A minibinder for the HIT-like protein bbp_327

The surface considered here lies in the N-terminal part of bbp_327, an uncharacterized HIT-like protein from Buchnera aphidicola subsp. Baizongia pistaciae. It spans a helix, a strand and the loops that follow them, and it mixes isoleucines and prolines with lysines and other polar residues. The binder is a 63-residue miniprotein. All structures and binding effects described below are computed, not measured.

Target sequence: MCQNIFQKIIKGIIPSKIIYQDKEITAFHDINPIAPIHILVVPNLLIKSLNEINENNKHILGNMLYISIKIAKKFKIDKNGYRLIINCNQHGRQEIQHLHLHLLGGKKLNKI

Starting binder: SIVFTPAEYEYMFRFLLRRLEDLGFRKMSEEEVEEFLAKYKGNPAARKLFPLVREYFRRAKAQ

Modelled complex:
Amino acid sequence: MCQNIFQKIIKGIIPSKIIYQDKEITAFHDINPIAPIHILVVPNLLIKSLNEINENNKHILGNMLYISIKIAKKFKIDKNGYRLIINCNQHGRQEIQHLHLHLLGGKKLNKI
Amino acid sequence: SIVFTPAEYEYMFRFLLRRLEDLGFRKMSEEEVEEFLAKYKGNPAARKLFPLVREYFRRAKAQ
């Protein structure tokens, strides 16, 4: 079985604290957080990176962003602010080849 | 049989430790730690980590 860690979390094979899950999107805490709120928002189907987005699956990006906005409100970081990051491949420092969005907040983040 | 990578085992271990800390493990008895572990008894990957969780608990309570 060649499932990555995110696929195993989504399917419940690896235990995790799921914050949100529907048929297309799963969100859970990053195990190595760099901010008080550090949540990963992930499509359930394997899309390896942003480079695999096309006309047929681009709607998933809108869903990932929208769910991130709702989660930010749930964790009450919407008013003070938060950052959304999607890394792509080696130079973007994407560590798992399964498209994922980082929601960061709960403190003032370093400048880009 | 299911095979997990070292990173996947580390994730599961950190998850279990985080859950244990959320319960206030420093105030827990050994019996309470076993009750905590029993919640994950149905997960084969988690069961493989139980000895490490017990060792972590014992070291944190060192006499």

Each design mutates the parent sequence, meaning the best one so far. The first parent is the starting binder, which cannot be placed reliably on the target.

The predicted binding verdict for V3Y and E8Y in the binder is that it worsens. The tyrosines add bulk to the N-terminal loop and first helix, but neither version has a dependable binding position, so contacts cannot explain the loss. Both mutations are dropped.

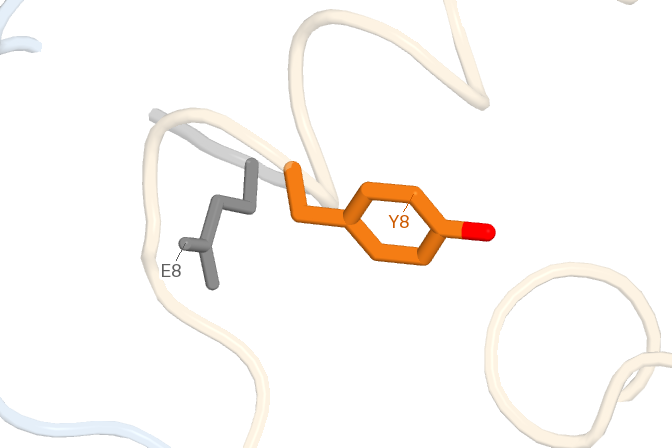
E8Y is shown with the old binder overlaid on the new pose, the old side chain gray and the new one orange; target residues, blue in close-ups, are too distant to appear. Only one of the repeated predictions is pictured each time, with dashes for its possible hydrogen bonds; the discussion ignores those that don't recur across predictions.

Carrying E8W and M12Y, the binder is predicted to interact with the target more weakly than the parent sequence does. Aromatic rings replace flexible side chains one turn apart on the first helix. Placement stays uncertain, and the pair is discarded.

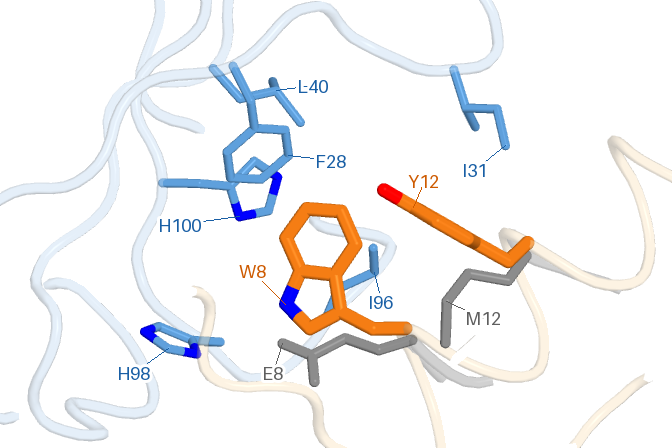
E8W and M12Y are overlaid near target Phe28, Ile31, Leu40, Ile96, His98 and His100.

Swapped into the parent sequence, R14Y and R18H impair modelled binding. The first helix gives up two positive charges, though there are no trustworthy contacts to show whether that matters. Neither mutation is kept.

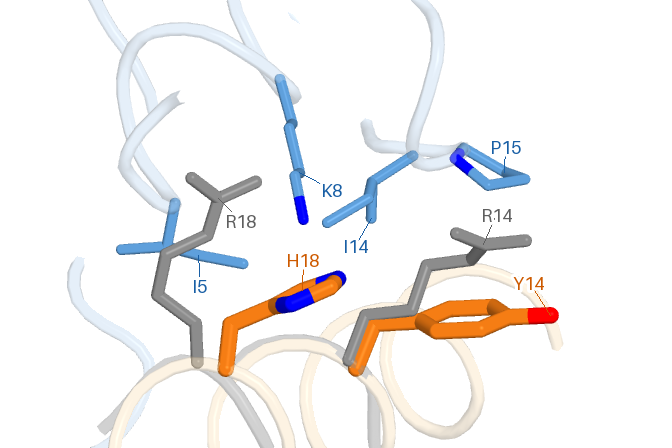
R14Y and R18H are overlaid near target Ile5, Lys8, Ile14 and Pro15.

With E8A, the binder's predicted affinity falls. This lone mutation suggests that the glutamate offers something a methyl group cannot, although the binding geometry is still unresolved. The starting binder remains the parent.

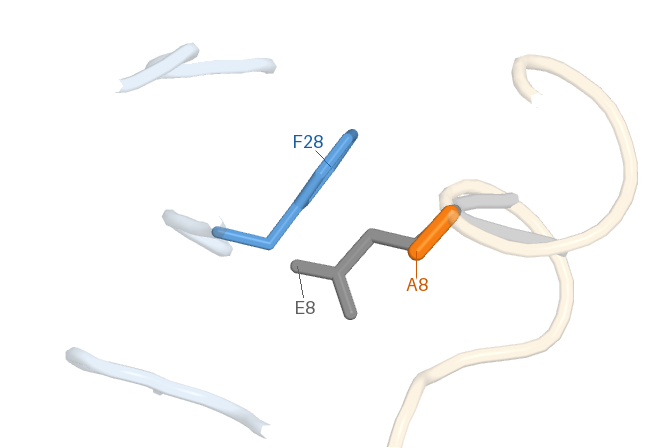
E8A is overlaid near target Phe28.

For R19M and K27E, the computed verdict is improved binding. The binder now takes a defined position, with Met19 of its first helix against target Lys17, while Glu27, in a binder loop, makes no lasting contact. Methionine may remove repulsion between positive charges and suit the lysine's hydrocarbon stem, but the two mutations are not tested apart. Both enter the parent sequence.

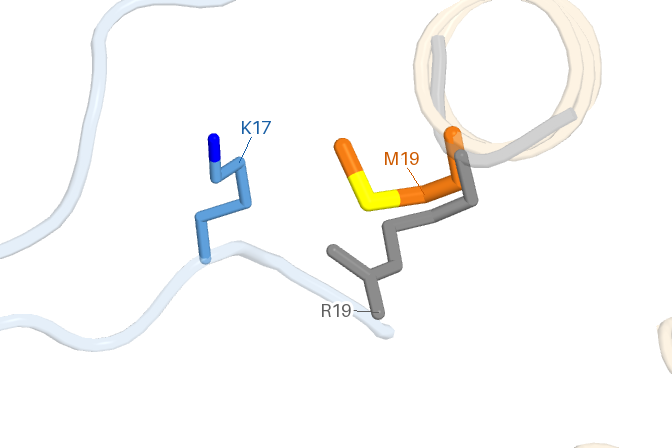
R19M is shown beside target Lys17.

Carrying E8Y and R14Y, the binder forms a far weaker predicted interaction than its parent. Binder Glu8 had formed a salt bridge with target Lys8 and touched Ile5 and Ile14, while binder Arg14 lay against target Ile31 and hydrogen-bonded to Asn32. Losing these polar links may be why the design has no reliable placement. It is set aside.

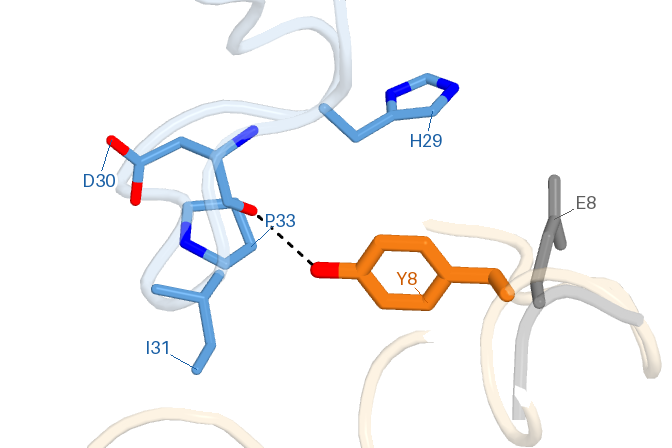
E8Y is overlaid near target His29, Asp30, Ile31 and Pro33.

Introduced into the parent sequence, F15W and M19Q severely impair predicted binding. In the parent, binder Phe15 covers target Pro15, Ser16 and Lys17, and binder Met19 also meets that lysine. The mutant no longer docks convincingly, perhaps because a larger ring and a polar amide fit this loop poorly. Both are rejected.

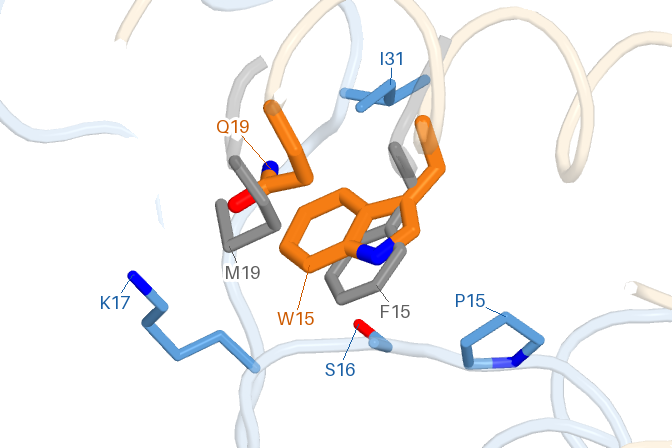
F15W and M19Q are shown with target Pro15, Ser16, Lys17 and Ile31.

With Y11L, expected affinity falls sharply. Binder Tyr11, on the first helix, nestles among target Ile5, Ile9, Ile14 and Ile31 and hydrogen-bonds to Ser16. Leucine leaves the binder without a settled position, which suggests that hydrophobicity alone cannot replace the ring's reach and its hydroxyl group. The tyrosine stays.

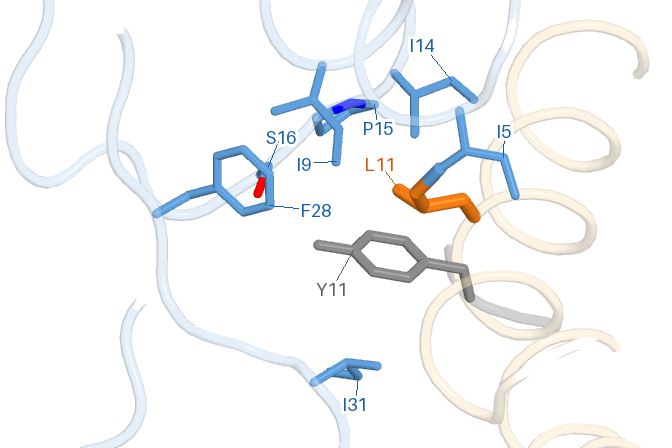
Y11L is shown among target Ile5, Ile9, Ile14, Ser16, Phe28 and Ile31.

The modelled verdict on F15N and R18D is worse binding. Binder Asn15 still touches target Pro15 and Ser16, adding hydrogen bonds to the proline's backbone and to the serine, but binder Asp18 loses the arginine's contact with target Ile31. Binder Tyr11 and Arg14 trade their hydrogen bonds to target Ser16 and Asn32 for bonds to the backbone of His29 and Ile31. The new bonds apparently do not repay what is lost, and the parent is retained.

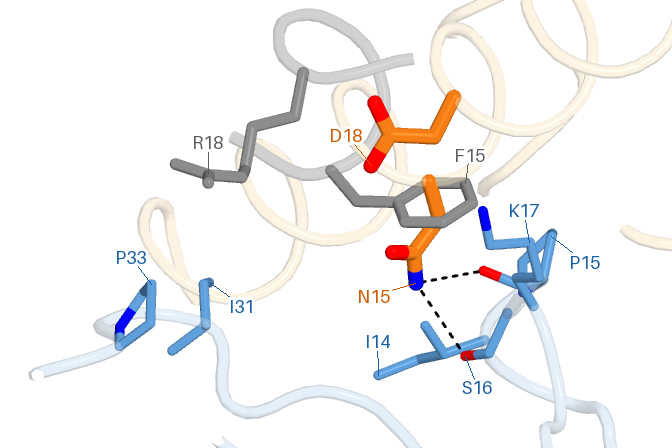
F15N and R18D are shown with target Ile14, Pro15, Ser16, Lys17, Ile31 and Pro33.

Carrying E8D and L17V, the binder is predicted to bind far more strongly than the parent sequence. Binder Asp8 keeps the salt bridge to target Lys8 and the contact with Ile14, but no longer reaches Ile5. Binder position 17, also on the first helix, has no persistent target contact before or after. A shorter acid may hold the salt bridge with less flexibility, though the contacts alone do not explain so large a gain. Both mutations are carried forward.

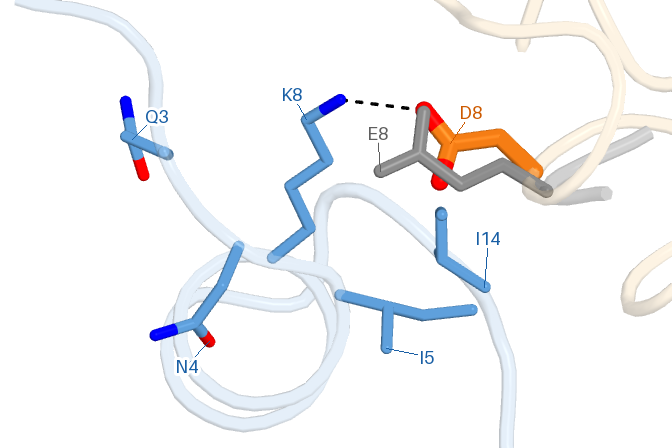
E8D is shown with target Gln3, Asn4, Ile5, Lys8 and Ile14.

Swapped into the new parent, F4Y and D8E weaken computed binding. Binder Tyr4, in the N-terminal loop, rests on target Ile13 and Ile14 as phenylalanine did. Binder Glu8 keeps the salt bridge and regains target Ile5, so the contacts at these positions offer no clear cause. The design is dropped.

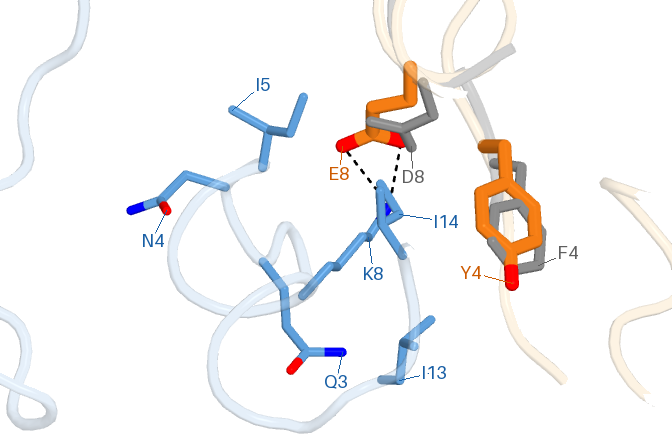
F4Y and D8E are shown with target Ile5, Lys8, Ile13 and Ile14.

With I2T, predicted affinity stays about where it was. Binder Ile2, in the same loop, leans on target Ile13, whereas threonine only grazes it and Gln3. Changes elsewhere, including a backbone hydrogen bond from binder Ser1 to target Gln3, may compensate. The parent keeps isoleucine.

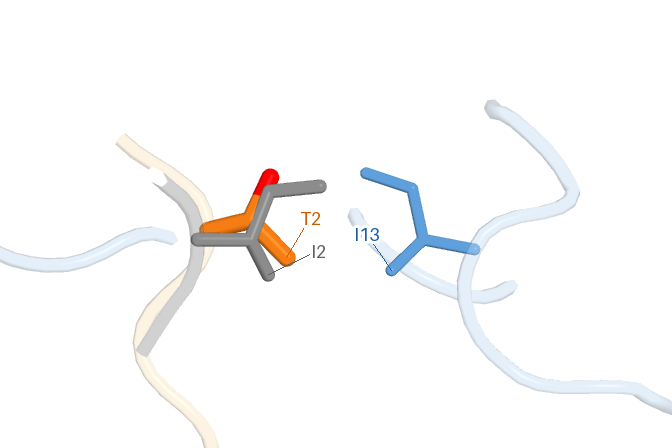
I2T is shown beside target Ile13.

For N43H, the predicted verdict is slightly improved binding. At this binder loop position, asparagine and histidine both hydrogen-bond to the backbone of target Ile13. Binder Arg18 also gains contact with target Ile31, so the benefit may come from a small shift in seating. The mutation joins the parent sequence.

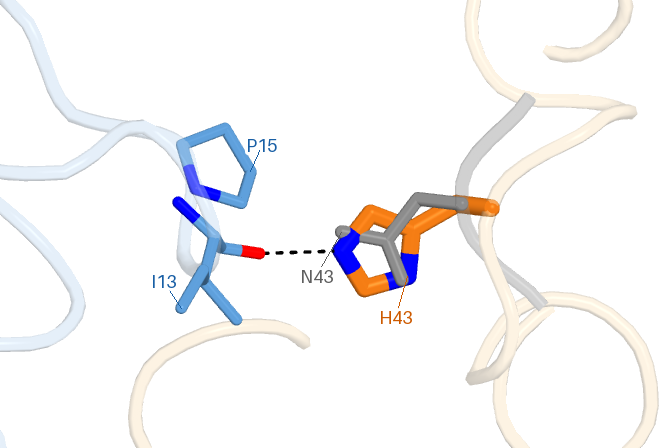
N43H is shown with target Ile13 and Pro15.

Carrying I2Y, the binder forms a modelled interaction that roughly matches the parent's. Binder Tyr2 still meets target Ile13, reaches Lys8 and hydrogen-bonds to Gln3. However, binder Val3 loses its backbone hydrogen bond to target Lys8, and binder Tyr40 leaves target Pro15. Gains and losses seem to cancel, and the mutation is not adopted.

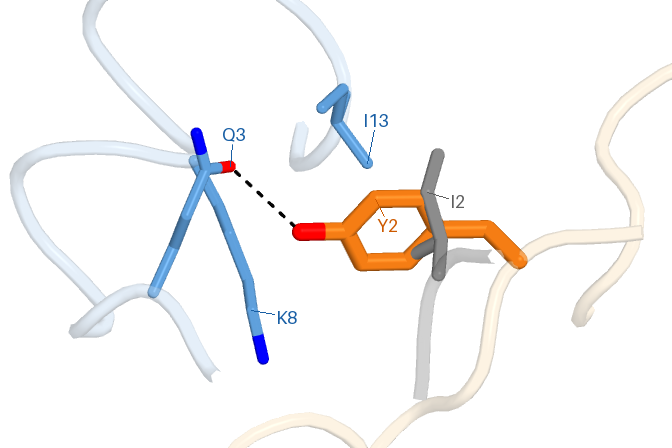
I2Y is shown with target Gln3, Lys8 and Ile13.

Put back into the parent sequence, D8E and H43N greatly impair predicted binding. The parent links these positions to target Lys8 and Ile13, but the mutant cannot be positioned with confidence. It differs only by D8E from the earlier parent that introduced E8D and L17V, and histidine added little to that parent, so the longer acid probably causes most of the loss. Neither reversal is kept.

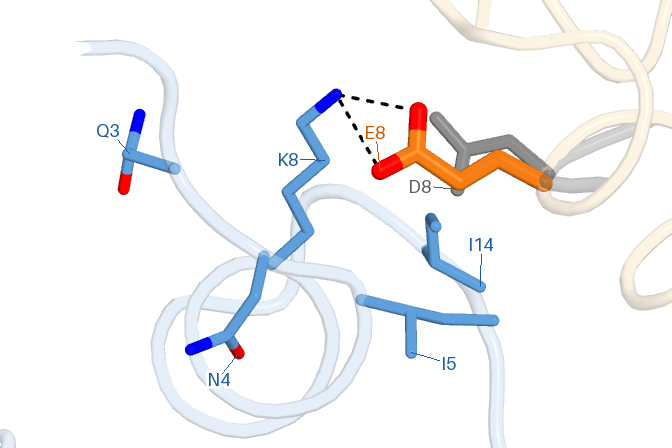
D8E is shown with target Gln3, Asn4, Ile5, Lys8 and Ile14.

With I2W and R18I, computed affinity is essentially unchanged. Binder Trp2 takes over the contact with target Ile13. Binder Ile18 still lies against target Ile31 but cannot hydrogen-bond to its backbone as arginine did. Binder Arg14 picks up such a bond, which may offset the loss. The parent stands.

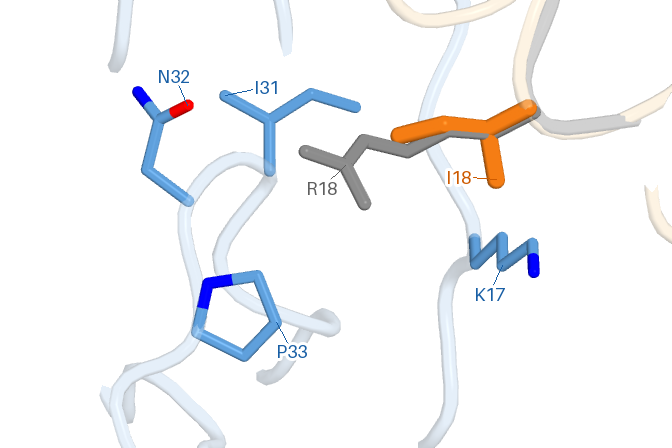
R18I is shown with target Lys17, Ile31, Asn32 and Pro33.

The best design overall carries E8D, L17V, R19M, K27E and N43H. It is predicted to bind far better than the starting binder, with moderate confidence in the modelled interface.

Final binder: SIVFTPADYEYMFRFLVRMLEDLGFREMSEEEVEEFLAKYKGHPAARKLFPLVREYFRRAKAQ

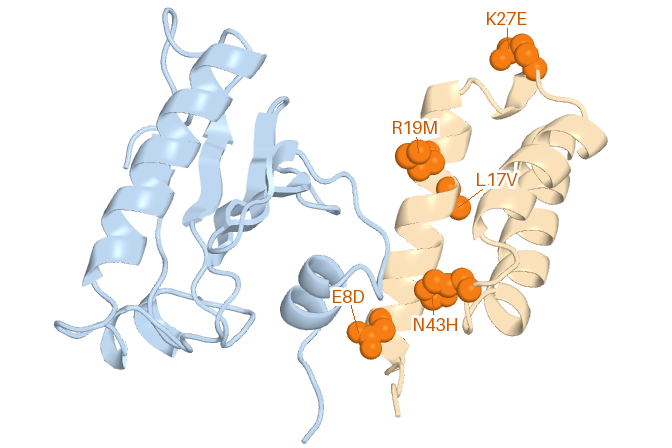
The final complex is shown with the target pale blue, the binder pale orange and the side chains that differ from the start as orange spheres.

The predictions favor a binder whose first helix lays nonpolar side chains over the target's isoleucines and pairs acids with its lysines. The best-supported choices are tyrosine at binder position 11, which fills the isoleucine cluster and bonds to target Ser16, and the short acid aspartate at binder position 8, facing target Lys8. Binder Arg14 by target Ile31 and Asn32, binder Phe15 over target Pro15 and Ser16, and binder Met19 against target Lys17 are also favored, though only on the evidence of paired mutations. Binder His43, bonded to the backbone of target Ile13, adds a little.

In the model, binder Phe4, Met12 and Tyr40 extend the cover over target Ile13 to Pro15, and binder Asp22 forms a salt bridge with target Lys17. Binder position 2 tolerates small polar or large aromatic side chains, and position 18 appears to accept isoleucine. The predictions argue against leucine at binder position 11, against lengthening or neutralizing the acid at 8, and against the combinations that put tyrosine at 14, tryptophan or asparagine at 15, aspartate at 18 or glutamine at 19, even where they bring new hydrogen bonds.